Designing a minibinder for carbon monoxide dehydrogenase subunit G

The starting design is a helical, 89-residue minibinder that finds no well-defined position on its target, carbon monoxide dehydrogenase subunit G from Rhodospirillales. All structures and binding effects here are model predictions, not experimental findings.

Target sequence: MDITGTHSVPGPRDRVFAALCDPAVLMRCIPVLEEMERLSATDYAARVRTTLGPMKARFSGRLRLEPEDGAHRYRLFAQGNGGLAGAVKGEALVVLEEADGRTLLTYSLSVALGGAVGRLAVKLVQAKTDRVLAGFFERFAEEITEEIDDPRG

Starting binder: SEFEEAMEYFRKELKKLFKEYKRNGGKVEVSKEFKEEVKKNPKAAEEVALELTDKAVEKIDDEDSEEFQELEFQVGLLAVLLLEVEKEQ

Structure prediction before any mutation:
């Protein structure tokens, strides 16, 4: 499954990057993200919980962040396991370009799911991708804007 | 053919199971016969699941509809049972 896109978010590049690396921010922006912990400057542990009708799946995994070209371009590597629901592997390239107080985020995501159930899941996830990403970026923009306009609520 | 007969069996039984699921407040009991048929014809069950997934994709913009809820239930139920078959092999 391959997904690409571009989104404009408020704020300078360094602030956007810091927010993308913050587990607390990501947990507020990604409903299925049950737990996330930063283990080091580059490594994270995460747990995802999702459902499909009567099927419930929980994936646990690791993410590794590898910066390229300084702080404006980086790769993410992820792998996880949901037990009977199968293995997950992912890779992403993210580029951040700053202009006029905003950051243009360009991404390329590649995700692989194993097994027969993985093939079913990929079709449904791919069909929902635009909606899921729009939801993420809407919440993410609110996180950044609230820090700027009203740092205390 | 046996394959096509198994697929029709799954389509019919999944409709009954969704009606029971809705009637019983989100609870359903899958018969031994249905589980055994998935074990006997896992490729037919997978083909029905793919067919239902394609239909769910067509209805993705109407996620709150009963039609989409039925498709999601049927795909999820087949997925659970297919995982059980893989585990026992």
């Amino acid at each position: 499954m391959d997904i690409t896109g571009t989104h404009s978010v408020p704020g300078p590049r360094d602030r956007v990057f810091a927010a993308l690396c913050d587990p607390a921010v990501l947990m507020r922006c990604i409903p299925v993200l049950e737990e996330m912990e930063r283990l080091s400057a580059t490594d994270y542990a995460a747990r995802v919980r999702t459902t499909l009708g009567p099927m419930k799946a929980r994936f646990s995994g690791r993410l590794r962040l590898e910066p390229e070209d300084g702080a404006h371009r980086y790769r993410l590597f992820a792998q996880g396991n949901g037990g009977l629901a199968g293995a997950v592997k992912g890779e992403a390239l993210v580029v951040l370009e700053e202009a006029d107080g905003r950051t243009l985020l360009t991404y390329s995501l590649s995700v692989a799911l194993g097994g027969a159930v993985g093939r079913l899941a990929v079709k449904l996830v791919q069909a929902k991708t635009d909606r899921v990403l729009a939801g993420f970026f809407e919440r993410f923009a609110e996180e950044i804007t609230e820090e700027i306009d009203d740092p205390r609520g | 053919s046996e394959f096509e007969e198994a697929m029709e069996y799954f389509r019919k039984e999944l409709k009954k199971l969704f009606k029971e699921y809705k009637r019983n407040g989100g609870k359903v009991e899958v018969s031994k016969e249905f589980k055994e048929e998935v074990k006997k014809n896992p490729k037919a069950a997978e083909e029905v699941a793919l067919e239902l997934t394609d239909k769910a994709v067509e209805k993705i913009d109407d996620e709150d509809s009963e039609e989409f809820q039925e498709l999601e239930f049927q795909v999820g139920l087949l997925a659970v049972l297919l995982l059980e078959v893989e585990k026992e092999q």

Each variant is built on the best design so far and compared with it. Residues belong to the binder unless marked as the target's.

1. L17N/L83I alters helices 1 and 4, where neither leucine has a defined partner yet. Predicted binding is greatly improved, and both substitutions are kept. The binder now docks, with Ile83 against target Leu84 and Ala116 and Asn17 making no lasting contact. Isoleucine may suit this nonpolar patch, but the two effects cannot be separated.

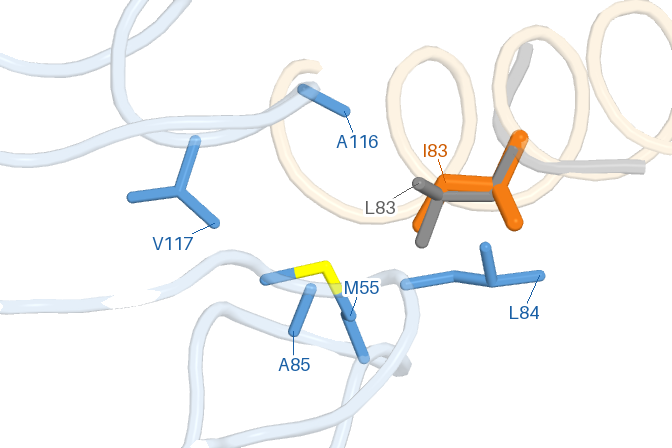
L83I near target Leu84 and Ala116, with the old side chain gray, the new one orange and target residues blue. Here and below, any dashes link polar atoms that lie close in one sampled model; the discussion ignores those that don't recur across predictions.

2. V57E replaces a helix 3 valine that rests on target Lys123 and Leu124. Computed binding goes down sharply. The binder loses its defined placement, probably because a carboxylate is costly to bury against leucine, even with a lysine nearby.

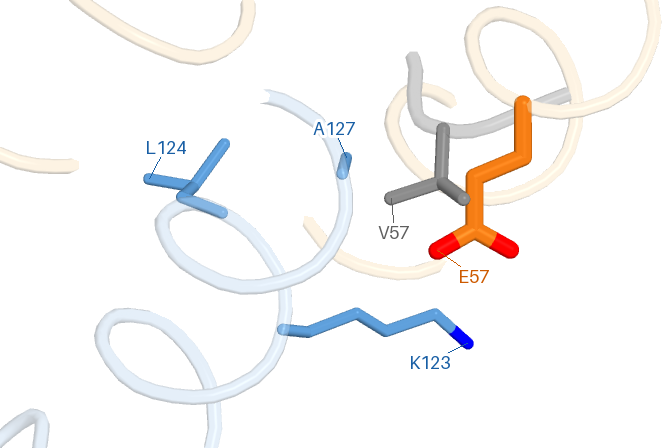
V57E beside target Lys123, Leu124 and Ala127.

3. T53I changes a helix 3 threonine that hydrogen-bonds to the backbone of target Leu120 and touches target Ala121, Lys123 and Leu124. The modelled interaction gets much weaker. Ile53 reaches only target Leu120 and Ala121, and Phe68, Val75 and Ile83 lose contacts too. Isoleucine has no hydroxyl, so the missing hydrogen bond is a likely cause.

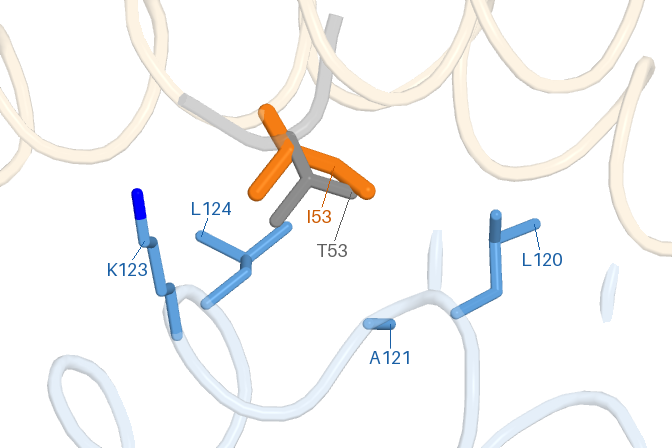
T53I among target Leu120, Ala121, Lys123 and Leu124.

4. L50M/I60R involves Leu50, which lies on target Leu120 from helix 3, and the loop residue Ile60, which meets target Ala127 and Arg131. The pair is computed to be strongly unfavorable. No reliable docking remains. Arg60 might repel target Arg131, although the more flexible methionine could also be responsible.

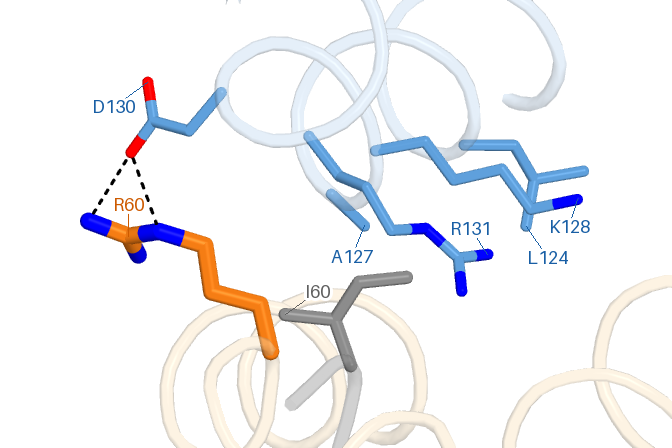
I60R near target Ala127, Lys128 and Arg131.

5. E72W/F73V changes neighbors in helix 4. Glu72 touches target Leu52 and forms a salt bridge with target Lys128, while Phe73 covers target Pro54. Predicted binding is greatly reduced. Trp72 lies on target Leu124 instead, and Val73 only grazes target Gly53 and Pro54. Losing either the charge pair or the aromatic cover on proline could explain this.

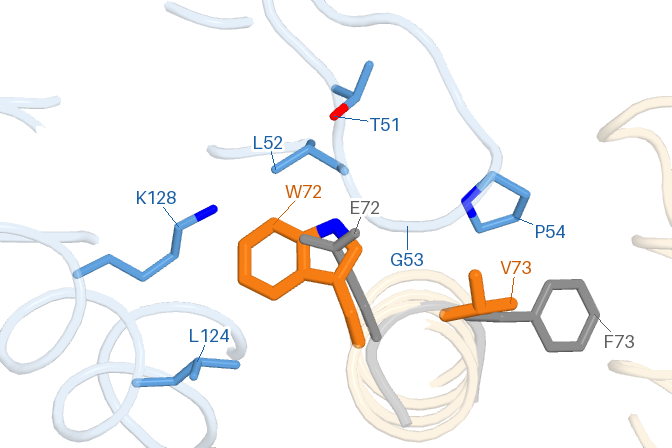
E72W/F73V with target Leu52, Pro54, Leu124 and Lys128.

6. T53I/D62E combines isoleucine at the hydrogen-bonding Thr53 site with a change to loop residue Asp62, which has no regular partner. This is expected to hurt considerably. Glu62 also stays free. Ile53 touches target Leu120, Lys123 and Leu124 without the hydrogen bond, and Ala56 and Val57 lose contacts despite gains elsewhere. Since T53I alone behaves similarly, it is the likely cause.

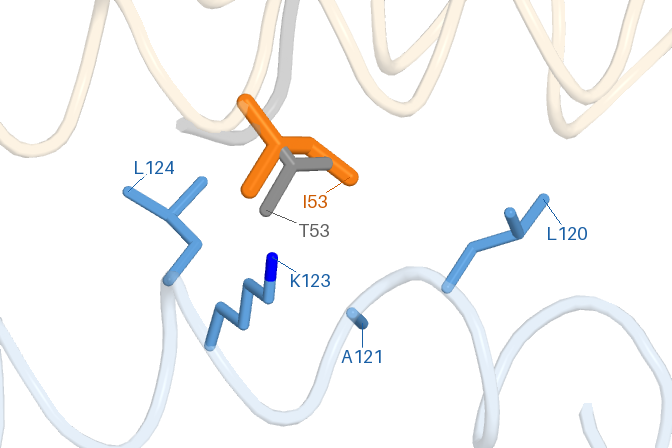
T53I beside target Leu120, Lys123 and Leu124.

7. E72D/I83L shortens the glutamate paired with target Lys128 and restores leucine where Ile83 meets target Leu84 and Ala116. Computed binding falls steeply. The binder's position becomes uncertain. Aspartate may be too short for the salt bridge, or leucine may fit its patch poorly.

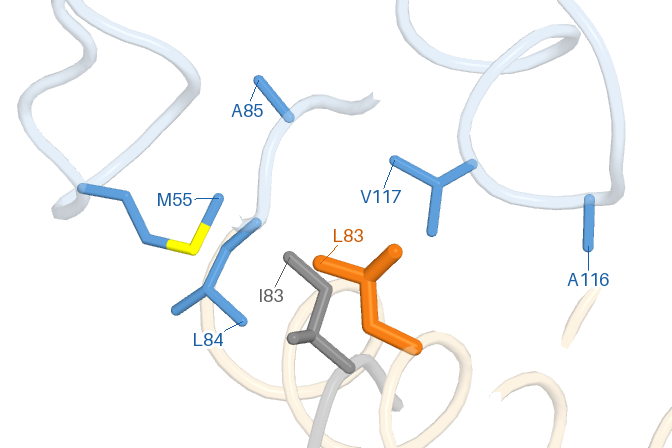
I83L near target Leu84 and Ala116.

8. F68I/K87M alters helix 4, where Phe68 contacts target Leu124 and Lys87 leans on target Leu84. The modelled interaction is far weaker. Met87 retains its contact, but Ile68 has no stable partner. This suggests that the ring's reach matters, though F68I is not tested alone.

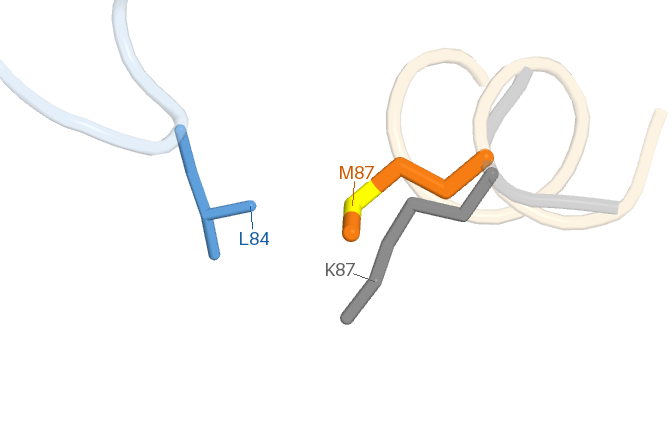
K87M next to target Leu84.

9. E72S/A79G trims the partner of target Leu52 and Lys128, along with a helix 4 alanine that just brushes target Met55 and Leu120. Predicted binding drops heavily. No clear binding position survives. Serine cannot form the salt bridge, and glycine tends to destabilize helices, so both may contribute.

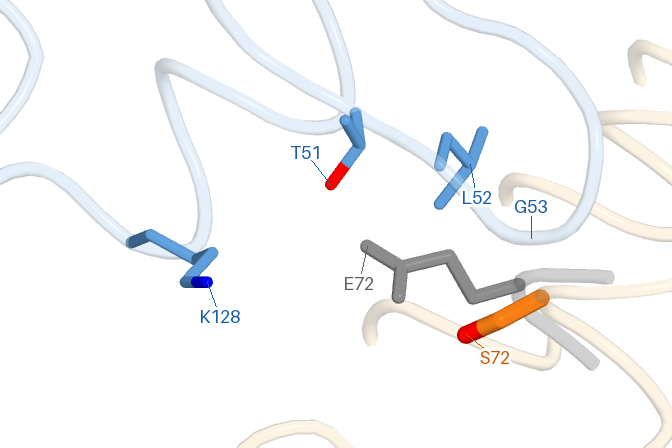
E72S near target Leu52 and Lys128.

10. A79L enlarges that same alanine at the edge of target Met55 and Leu120. Predicted binding is improved, and the substitution is carried forward. Leu79 nestles among target Met55, Ala116, Val117 and Leu120. Filling this hydrophobic space apparently outweighs the contacts that Ala49, Val75 and Leu82 give up.

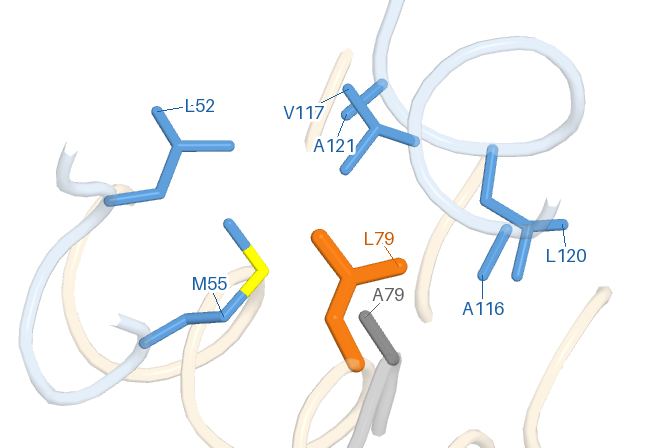
A79L among target Met55, Ala116, Val117 and Leu120.

11. L79I/E86N changes that nestled leucine and Glu86, a helix 4 residue salt-bridged to target Arg119. Predicted binding is essentially unchanged, and the variant is set aside. Ile79 retains target Met55, Val117 and Leu120, while Asn86 has no consistent contact. Isoleucine seems an adequate filler, and the salt bridge looks dispensable.

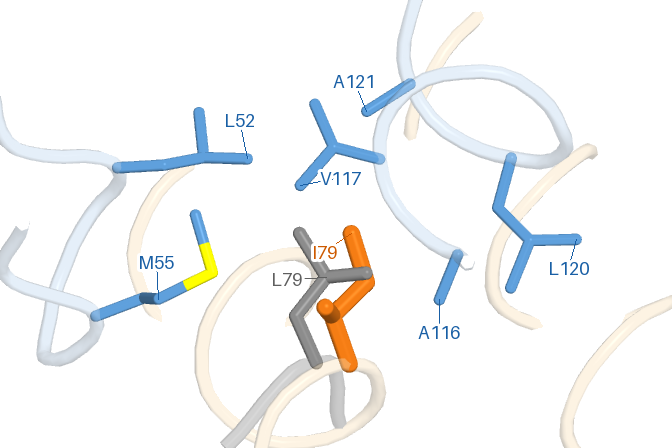
L79I with target Met55, Val117 and Leu120.

12. D61E/E86I replaces two salt-bridging residues, loop Asp61 at target Arg131 and Glu86 at target Arg119. Computed binding stays about level, so neither substitution is kept. Glu61 scarcely reaches its arginine, and Ile86 makes no steady contact. These bridges may add little because water competes for surface charges.

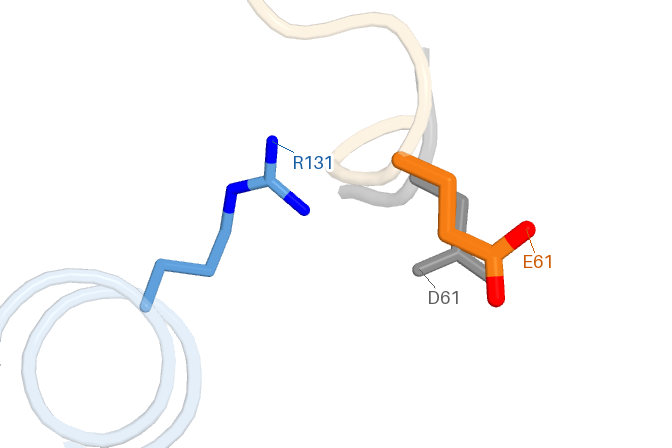
D61E next to target Arg131.

13. T53L/E63D replaces the threonine bonded to the backbone of target Leu120 and shortens loop residue Glu63, which lies against target Arg131 in a salt bridge. The combination is computed to be highly unfavorable. Asp63 keeps the bridge, while Leu53 touches target Ala121, Lys123 and Leu124 but lacks the hydrogen bond. Again, nonpolar packing seems unable to replace the hydroxyl.

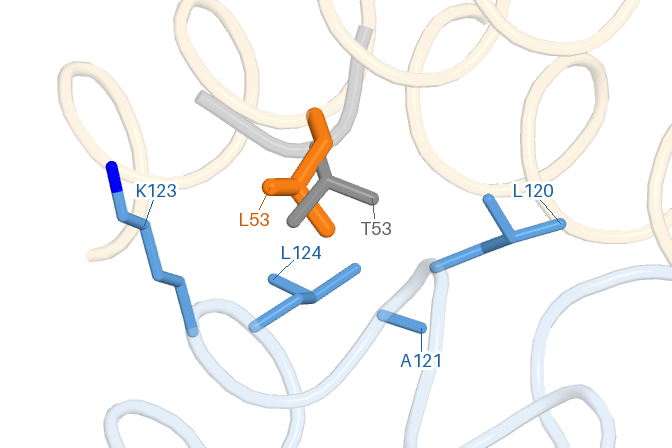
T53L among target Leu120, Ala121, Lys123 and Leu124.

14. E29K/E63D reverses the charge of loop residue Glu29, which has no steady target contact, and shortens Glu63 at target Arg131. Computed binding goes up, and both substitutions are kept. Lys29 stays free and Asp63 preserves the packing and salt bridge. Ala49 regains target Leu120 while Ile83 loses target Ala116. These contacts do not explain the gain, but the result points to T53L as the previous variant's problem.

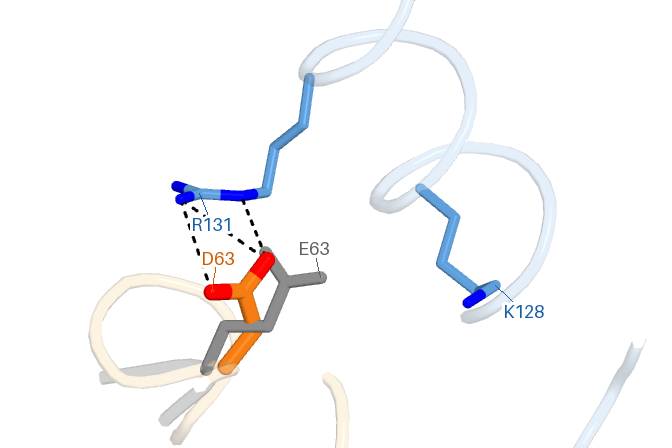
E63D beside target Lys128 and Arg131.

15. V57I/G76V enlarges Val57, on target Lys123 and Leu124, and helix 4's Gly76, which skims target Leu52, Pro54 and Met55. The modelled interaction gets weaker. Ile57 keeps its partners, Val76 presses on the residues glycine skimmed, and Tyr21 and Ile60 gain hydrogen bonds. However, Glu72 loses target Leu52 and Leu79 loses target Met55, so added bulk may shift helix 4.

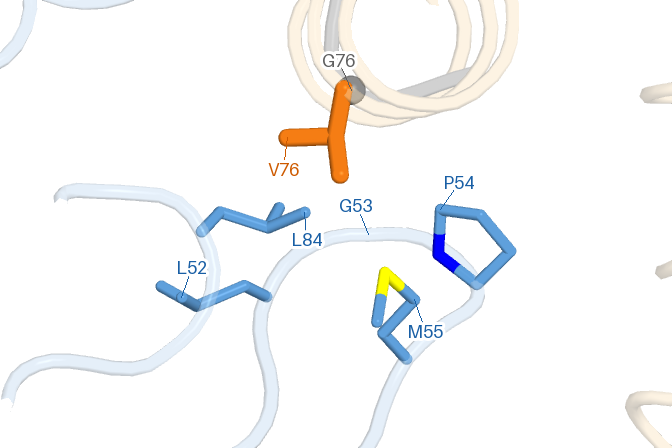
G76V near target Leu52, Pro54 and Met55.

The best design overall is variant 14, carrying L17N/E29K/E63D/A79L/L83I. It has a well-defined modelled interface and far stronger predicted binding than the start.

Final binder: SEFEEAMEYFRKELKKNFKEYKRNGGKVKVSKEFKEEVKKNPKAAEEVALELTDKAVEKIDDDDSEEFQELEFQVGLLLVLLIEVEKEQ

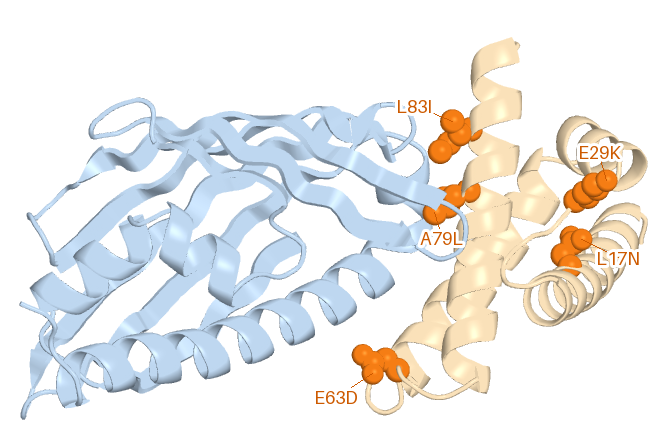
The final complex, with the target pale blue, the binder pale orange and side chains that differ from the start as orange spheres.

The predictions favor a hydrophobic core around one well-placed hydroxyl. On helix 3, Thr53 bonds to the backbone of target Leu120, flanked by nonpolar Leu50 and Val57. On helix 4, position 79 favors leucine, or apparently isoleucine, against target Met55, Val117 and Leu120. Evidence from paired substitutions also supports aromatic rings at 68 and 73, for target Leu124 and Pro54, and isoleucine at 60 and 83.

Acidic residues meet the target's surrounding positive charges. Glu72 at target Lys128 appears worth preserving, and aspartate serves at 63, whereas the bridges from 61 and 86 seem optional. The models argue against purely nonpolar side chains at 53 and a negative charge at 57 and, less certainly, against arginine at 60, glycine at 79 and added bulk at 57 and 76 together.